# Editing a minibinder against an ANTAR domain-containing protein

The target is an ANTAR domain-containing protein from Actinomycetota.

Target sequence: MSQRATAHTSRREIDVAVGILVGLRGCSDRAAFDELVGVVRDTGIGIGAIATGLAALASGGSSAGHDEAFAAWGDLVTRRRVLPAAVVS

Starting binder: SPEEEEEEIYLLAFINLYIIFDELEEEVKDHPELLARVRELENSHYFQEYVYKQVARKRAAGESDEEIEEALYEFIKEKVDEIKEEVAQ

In silico complex, binder last:
Amino acid sequence: MSQRATAHTSRREIDVAVGILVGLRGCSDRAAFDELVGVVRDTGIGIGAIATGLAALASGGSSAGHDEAFAAWGDLVTRRRVLPAAVVS
Amino acid sequence: SPEEEEEEIYLLAFINLYIIFDELEEEVKDHPELLARVRELENSHYFQEYVYKQVARKRAAGESDEEIEEALYEFIKEKVDEIKEEVAQ
């Protein structure tokens, strides 16, 4: 019946990327997912590569979708990293 | 609430749609005509609305998320296989 062995791994990648955007933007899960899809459509790169690219960008790593994720979210991710934790006290 | 149920259906439908097309596009990545045709289907507003409506109907009928995910994979794979047959002509 089911030969779809990779769905959970791919879903996990999407959930991680959605969670990153929710954290960075303070938006809903749906809004974060819609933004992810927007980048997929703009770049022609598959959603798995875009999601792993965002995760790599956020963690300082690299992946196949990193350049596309950097173009879309590089400023957002960089801005959050330079904000000192003690500033809001 | 009806708004929360709609969001759940939306995410279930579209997260799985993009994951499934990621997998199927990988199978045809070296065949530009096939890849273009498969991406046209993936990005068709008519097809996406059809998928959303089918997920909504299956949820209302009491099907589980897992059953719906499996049905979506089989349905989308069938449509992609039809495209493969058309291009092979």

All structures and outcomes here are computed predictions, with no affinity measured.

## Round 1

The predicted consequence of Y10G, E23K and E69L is greatly weakened binding, with no reliable placement of the binder. Binder Y10, on helix 1, normally lies against target R30 and D34 and hydrogen-bonds to D34, which glycine cannot replicate. On helix 4, E69L removes a salt bridge to target R4, while E23K puts a positive charge near that same arginine. Any of these could contribute.

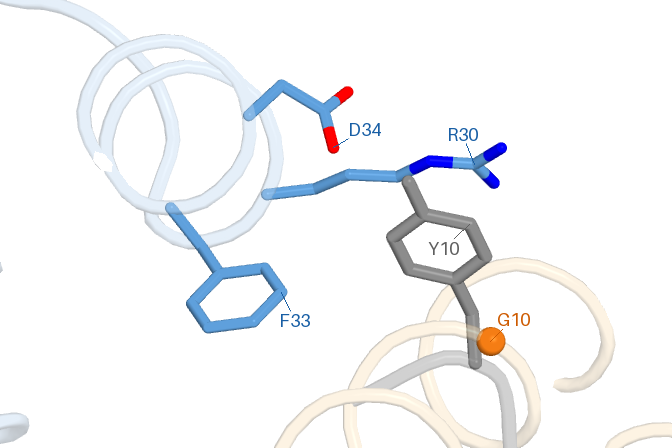
Y10G laid onto the earlier pose near target R30, F33 and D34, with the old side chain gray, the new one orange and target residues blue. The close-ups each come from a single predicted structure, whose polar contacts are dashed; the text follows the consensus of the predictions, so the two can differ.

## Round 2

E6I, Y10L and F14W together are predicted to be strongly affinity-reducing, and the pose becomes uncertain. Binder E6 only grazes target R30, so I suspect the other positions. Leucine lacks the Y10 hydroxyl that serves target D34, and tryptophan may be too bulky where F14 meets target F33.

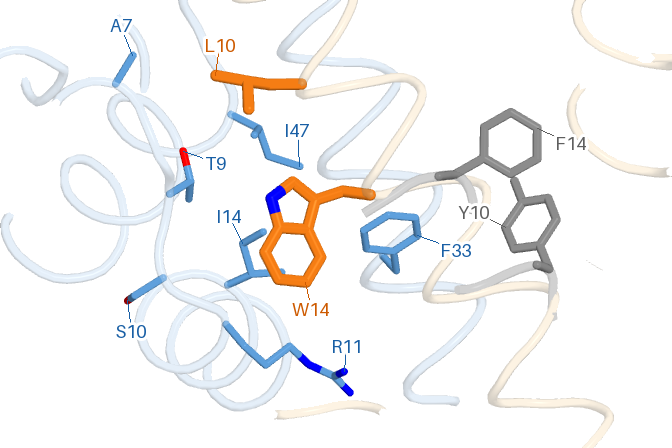
F14W and Y10L, with target residues including R11, I14 and F33.

## Round 3

With Y10E, D22T and Y73D, the modelled grip is looser than before. The binder shifts to another pose, where E10 and D73 make no lasting contact, although the tyrosines had engaged target R30 and D34, and R4, respectively. Binder D22 had hydrogen-bonded to the backbone of target I47 and G48, an arrangement well suited to a carboxylate. T22 bonds to target R11 instead.

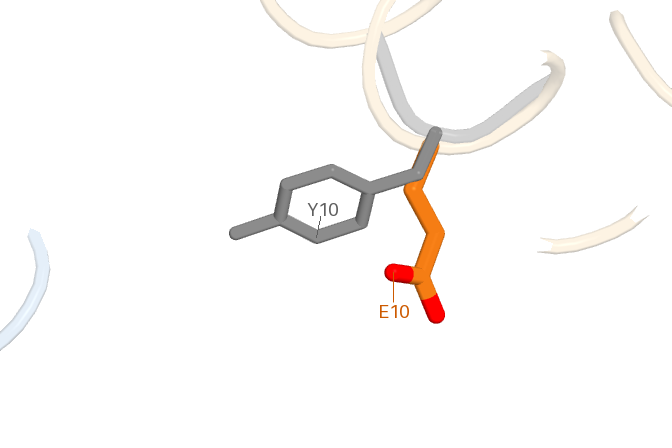
Y10E, with the old binder laid onto the new pose and no target residue near enough to draw.

## Round 4

On this prediction, I15Y, E23T and E69Y would make binding much weaker. Binder I15 nestles against target R11, I14 and F33, but without a trustworthy pose I cannot say how tyrosine fits there. The other edits strip acids from around target R4, including its salt-bridge partner, which may be costly beside a positive side chain.

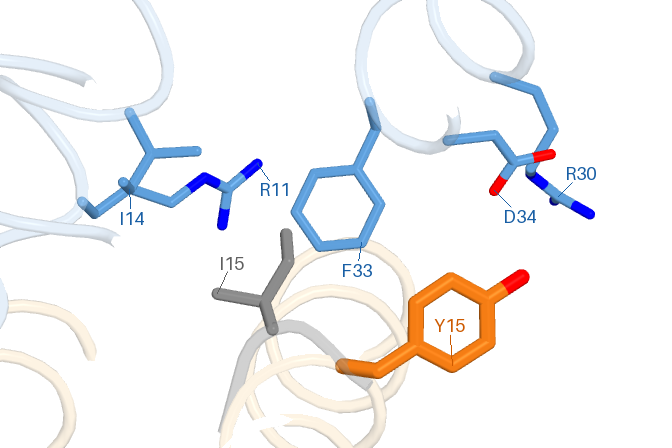
I15Y, with target R11, I14, R30, F33 and D34.

## Round 5

One would expect the E7D, N16R and E69D variant to bind far more weakly than the best design so far. Its position on the target is unresolved. Binder E7 had touched target R30 and hydrogen-bonded to its backbone. Both aspartates shorten a side chain but keep its charge, whereas N16R introduces a positive charge beside target R11, making repulsion a plausible explanation.

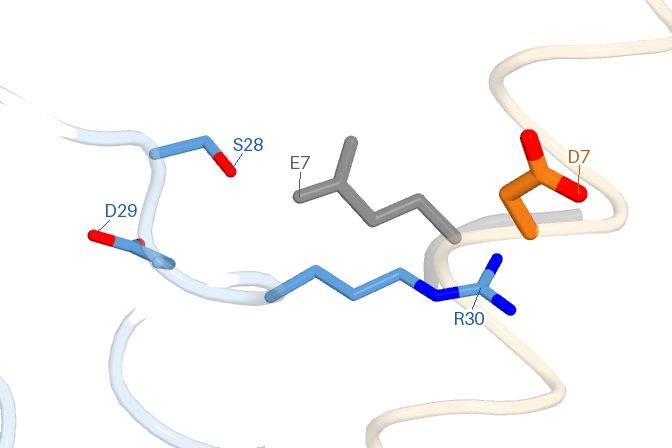
E7D laid onto the earlier pose, near target S28, D29 and R30.

## Round 6

For I15Y, H45E and E69D, the predicted outcome is a gain of affinity. Binder Y15 keeps contact with target I14 and F33 and adds a hydrogen bond to D15, which isoleucine cannot make. D69 forms salt bridges with target R4 and R11. On helix 3, H45 had only brushed target R41, and E45 has no stable partner.

Elsewhere, binder N16 now hydrogen-bonds to target R11, I19 reaches A7, and R39 rests against G44. I cannot divide the credit, but I15Y and E69D, both seen in earlier losses, are evidently tolerable in this company. All three edits carry forward.

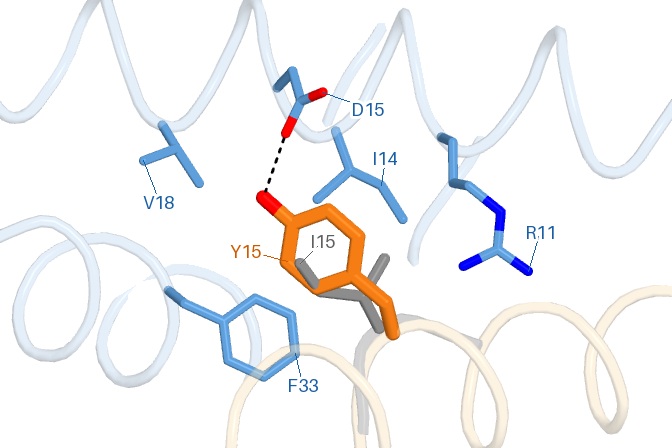
I15Y, with target R11, I14, D15, V18 and F33.

## Round 7

F14Y, E23R and D69V sharply weaken predicted binding and leave no dependable pose. In the best design so far, binder E23 and D69 both form salt bridges with target R4. Arginine reverses one charge and valine erases the other, probably making this patch inhospitable. F14Y also adds a polar hydroxyl near target F33.

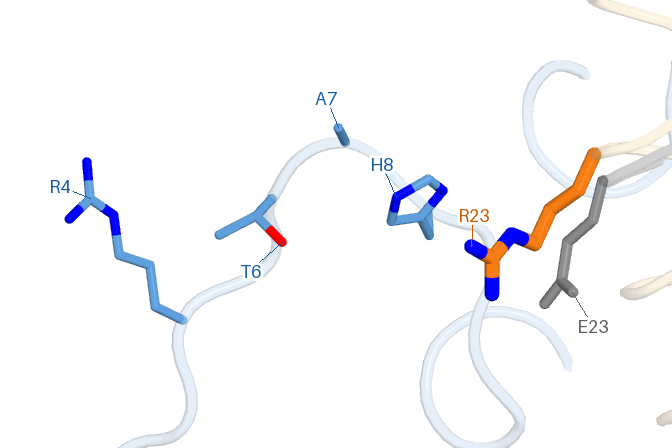
E23R, with target R4, T6, A7 and H8.

## Round 8

The prediction marks L11I, Y18G and N43Q as heavily affinity-reducing, with the docking unsettled. Binder Y18 covers the hydrophobic target residues V37 and I47, and glycine would both uncover them and destabilize helix 1. L11I changes the shape presented to target F33. N43, on helix 2, has only a glancing contact with target R41 and seems a less likely cause.

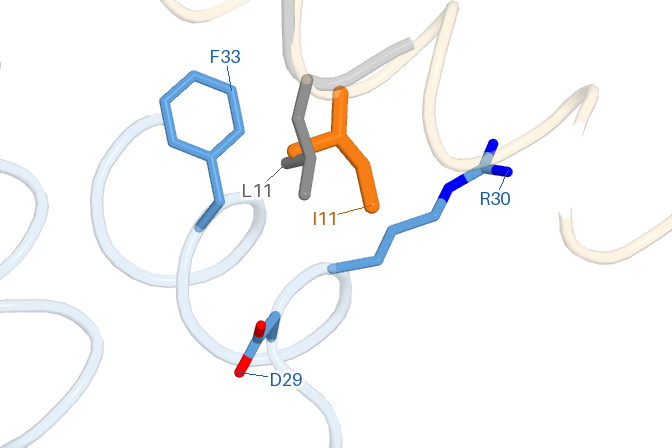
L11I laid onto the earlier pose, near target D29, R30 and F33.

## Round 9

The Y10I, I20Y and Y73D variant's predicted grip is much looser, and no convincing pose emerges. Isoleucine cannot reproduce the hydrogen bond from binder Y10 to target D34. Y73D removes the ring beside target R4, and a favorable charge may not replace that surface. I20Y adds bulk at a position that scarcely reaches R4.

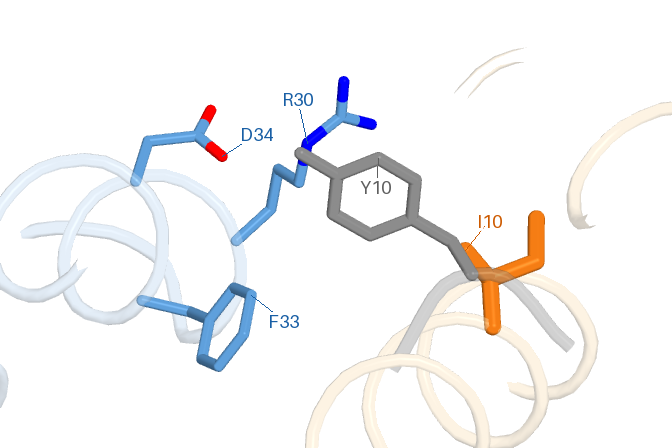
Y10I, with target R30, F33 and D34.

## Round 10

According to the prediction, E7L, L11I and R39Q would make binding far weaker. The binder relocates: position 7 leaves target R30 for R41 and G44, and position 11 leaves F33 for V40 and R41. On helix 2, Q39 loses the arginine's contact with target G44. The new contacts apparently do not compensate for the original fit.

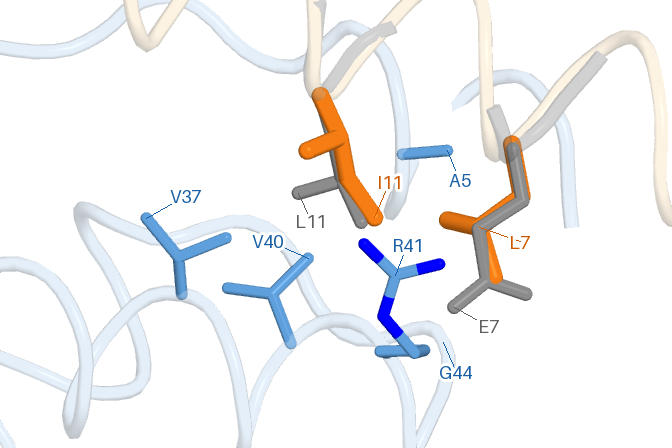
L11I and E7L, with the old binder laid onto the new pose near target V40, R41 and G44.

## Round 11

The L12R, E23L and Y73F variant is expected to bind much more weakly than the best design so far. Binder L12 just skirts target R11, and arginine here brings like charges together. L23 touches target T6 but gives up the R4 salt bridge, while F73 loses the tyrosine's contact with R4. The target's arginine-rich face seems poorly served by all this.

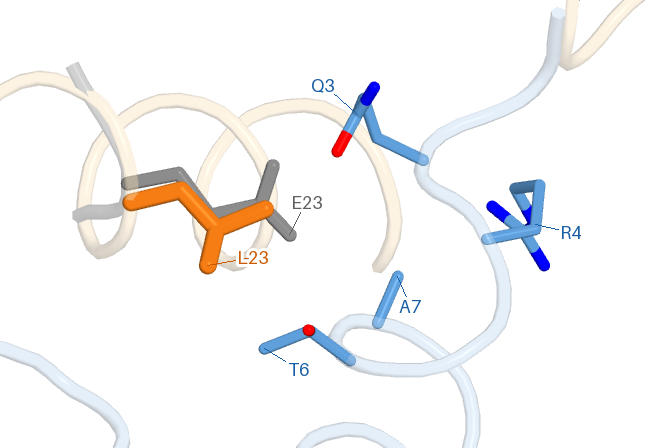
E23L, with target Q3, R4, T6 and A7.

## Round 12

For Y10R, L11T and I20Y, the predicted outcome is a large loss of affinity, without a credible pose. Arginine at binder position 10 might pair with target D34, but it would also sit beside R30. Threonine offers target F33 less hydrophobic surface than L11 does. The effect of I20Y, near target R4, remains inseparable from the others.

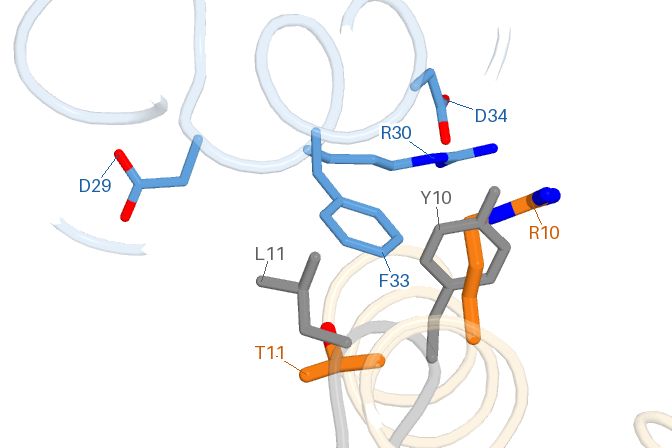
Y10R and L11T, with target D29, R30, F33 and D34.

## Round 13

The computed consequence of Y10M, I20L and E23Q is weakened binding. Binder M10 only skims target R30 and loses D34. Neutral Q23 gives up the salt bridge to target R4, and L20 makes no lasting contact. Binder I19 and D22 pick up target T9, but the E7–R30, I19–A7 and D69–R4 binder–target contacts disappear. Roughly preserving size seems insufficient when the hydroxyl and charge go.

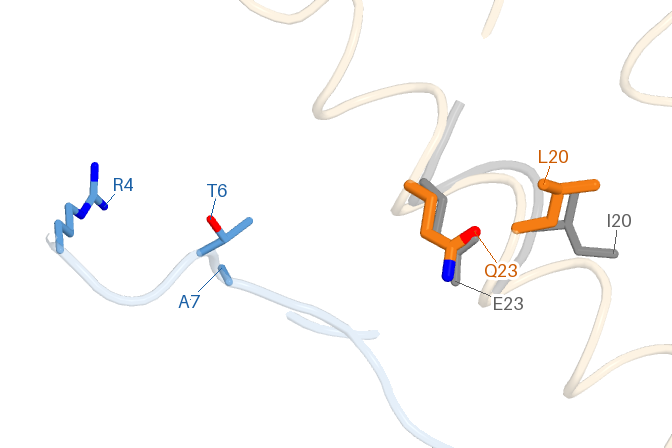
E23Q and I20L, with target R4, T6 and A7.

## Round 14

L35K, E42L and K53N are together predicted to be affinity-enhancing. Binder positions 35 and 42 lie on helix 2 and position 53 on helix 3, and none holds a contact with the target before or after. Binder Y18 does gain contact with target V40. A subtle adjustment of the helices is possible, but the contacts do not really explain the result. All three edits carry forward.

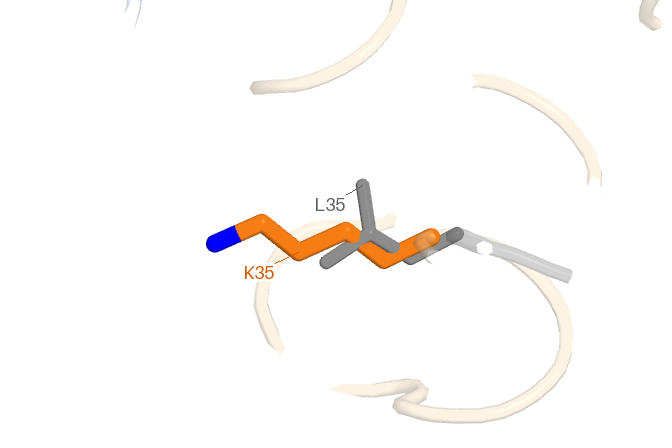
L35K, with no target residue near enough to draw.

## Round 15

With E7D, Y15T and D69E, the predicted grip is about as tight as before. Binder D7 turns a simple contact with target R30 into a salt bridge, and E69 keeps the bridge to R4. T15 retains target I14 but loses R11, D15 and F33. Gains may offset losses, or position 15 may simply be forgiving. The edits are not kept.

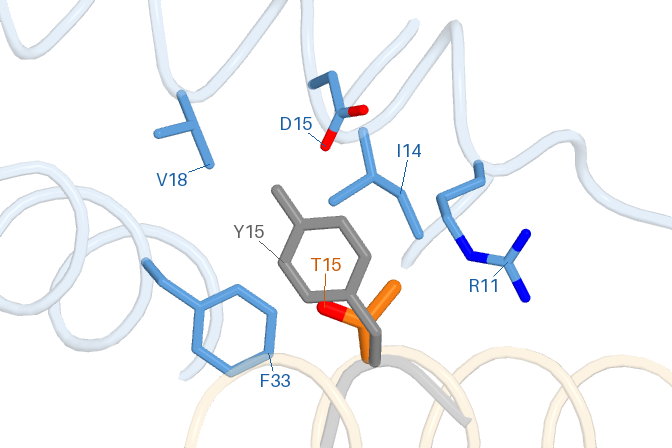
Y15T, with target R11, I14, D15, V18 and F33.

## Round 16

In the model, I19V, E23D and R39S would make binding much weaker. Binder I19 fits against target A7, S10, R11 and I14, whereas the smaller valine only brushes H8, I14 and I47. D23 remains acidic but trades the R4 salt bridge for contact with target A7 and a hydrogen bond to the H8 backbone. S39 loses the hydrogen bond to the target G44 backbone. Every edit shortens a side chain, suggesting that reach matters.

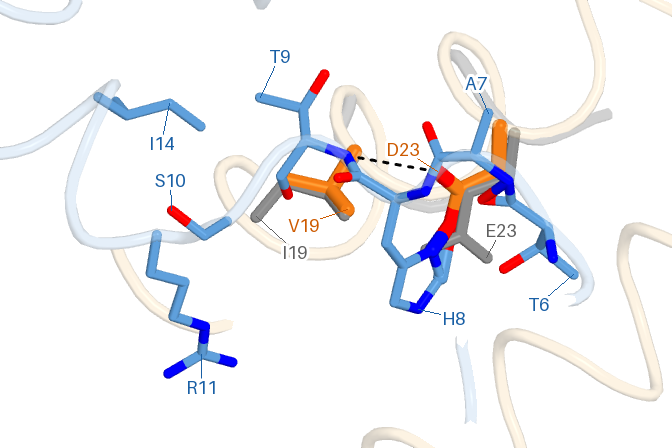
I19V and E23D, with target residues including A7, H8, S10, R11 and I14.

## Round 17

One would expect the E8Y, N16S and L17M variant to bind about as tightly as the best design so far. Binder positions 8 and 17, on helix 1, stay clear of the target. S16 preserves the asparagine's hydrogen bond to target R11, so either small polar residue appears adequate. These edits are not kept.

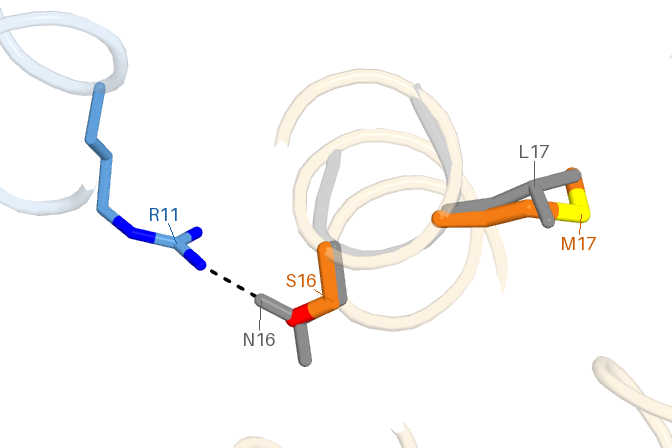
N16S and L17M, with target R11.

## Round 18

For Y15I, L34I and D69E, the predicted outcome is essentially unchanged affinity, and the edits are not kept. Binder I15 touches target R11, I14 and F33, although the hydrogen bonds from position 15 to target D15 and from N16 to R11 vanish. E69 still bridges to R4, and position 34 stays off the interface. Two round 6 edits are thus reversed at little apparent cost, which cautions against crediting that gain to the tyrosine's hydrogen bond.

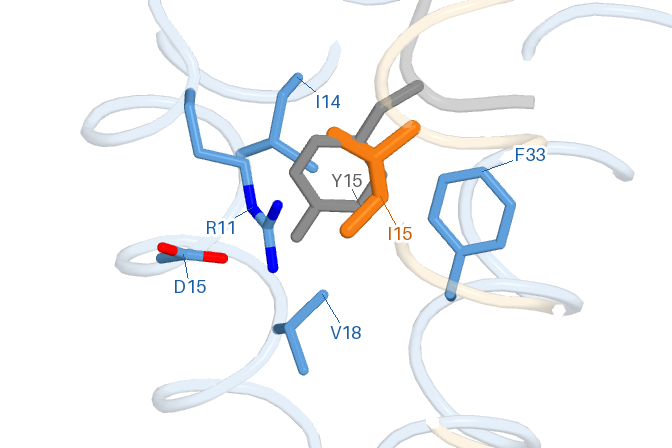
Y15I, with target R11, I14, D15, V18 and F33.

## What this target wants from a binder

The best design overall comes from round 14 and carries I15Y, L35K, E42L, H45E, K53N and E69D. Its interface is confidently modelled, and its predicted binding is far better than that of the starting design.

Final binder: SPEEEEEEIYLLAFYNLYIIFDELEEEVKDHPELKARVRELLNSEYFQEYVYNQVARKRAAGESDEEIDEALYEFIKEKVDEIKEEVAQ

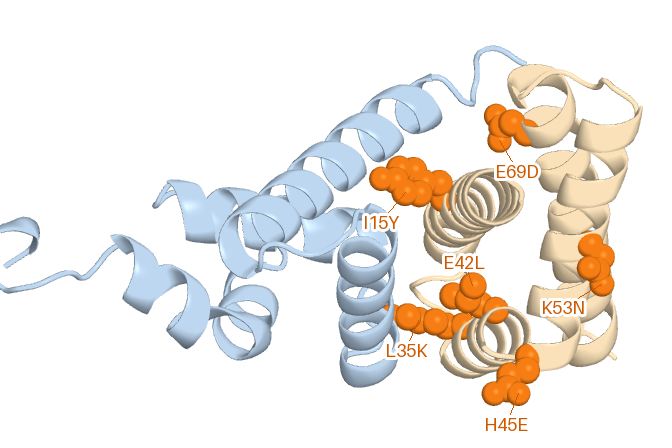
The final complex, with the target pale blue, the binder pale orange and side chains that differ from the start as orange spheres.

Because the edits come in groups, these preferences are inferences. The predictions favor a largely hydrophobic face on binder helix 1: L11 and F14 against target F33, Y18 over V37, V40 and I47, and I19 against A7, S10, R11 and I14. They also favor tyrosine at position 10, where it lies against target R30 and hydrogen-bonds to D34. Every variant replacing it fares worse.

Around that face, they favor acids at binder positions 7 and 69, either glutamate or aspartate, facing target R30 and R4. Position 23 appears to need glutamate specifically to reach R4, with Y73 alongside that arginine. Binder D22 and R39 hold the target backbone at I47–G48 and G44, respectively. Position 16 accepts asparagine or serine beside target R11, and position 15 accepts tyrosine, isoleucine or threonine against I14.

The predictions argue against placing positive charges near target R4 or R11, removing the acids that face R4, and shrinking binder Y10, Y18, I19 or R39.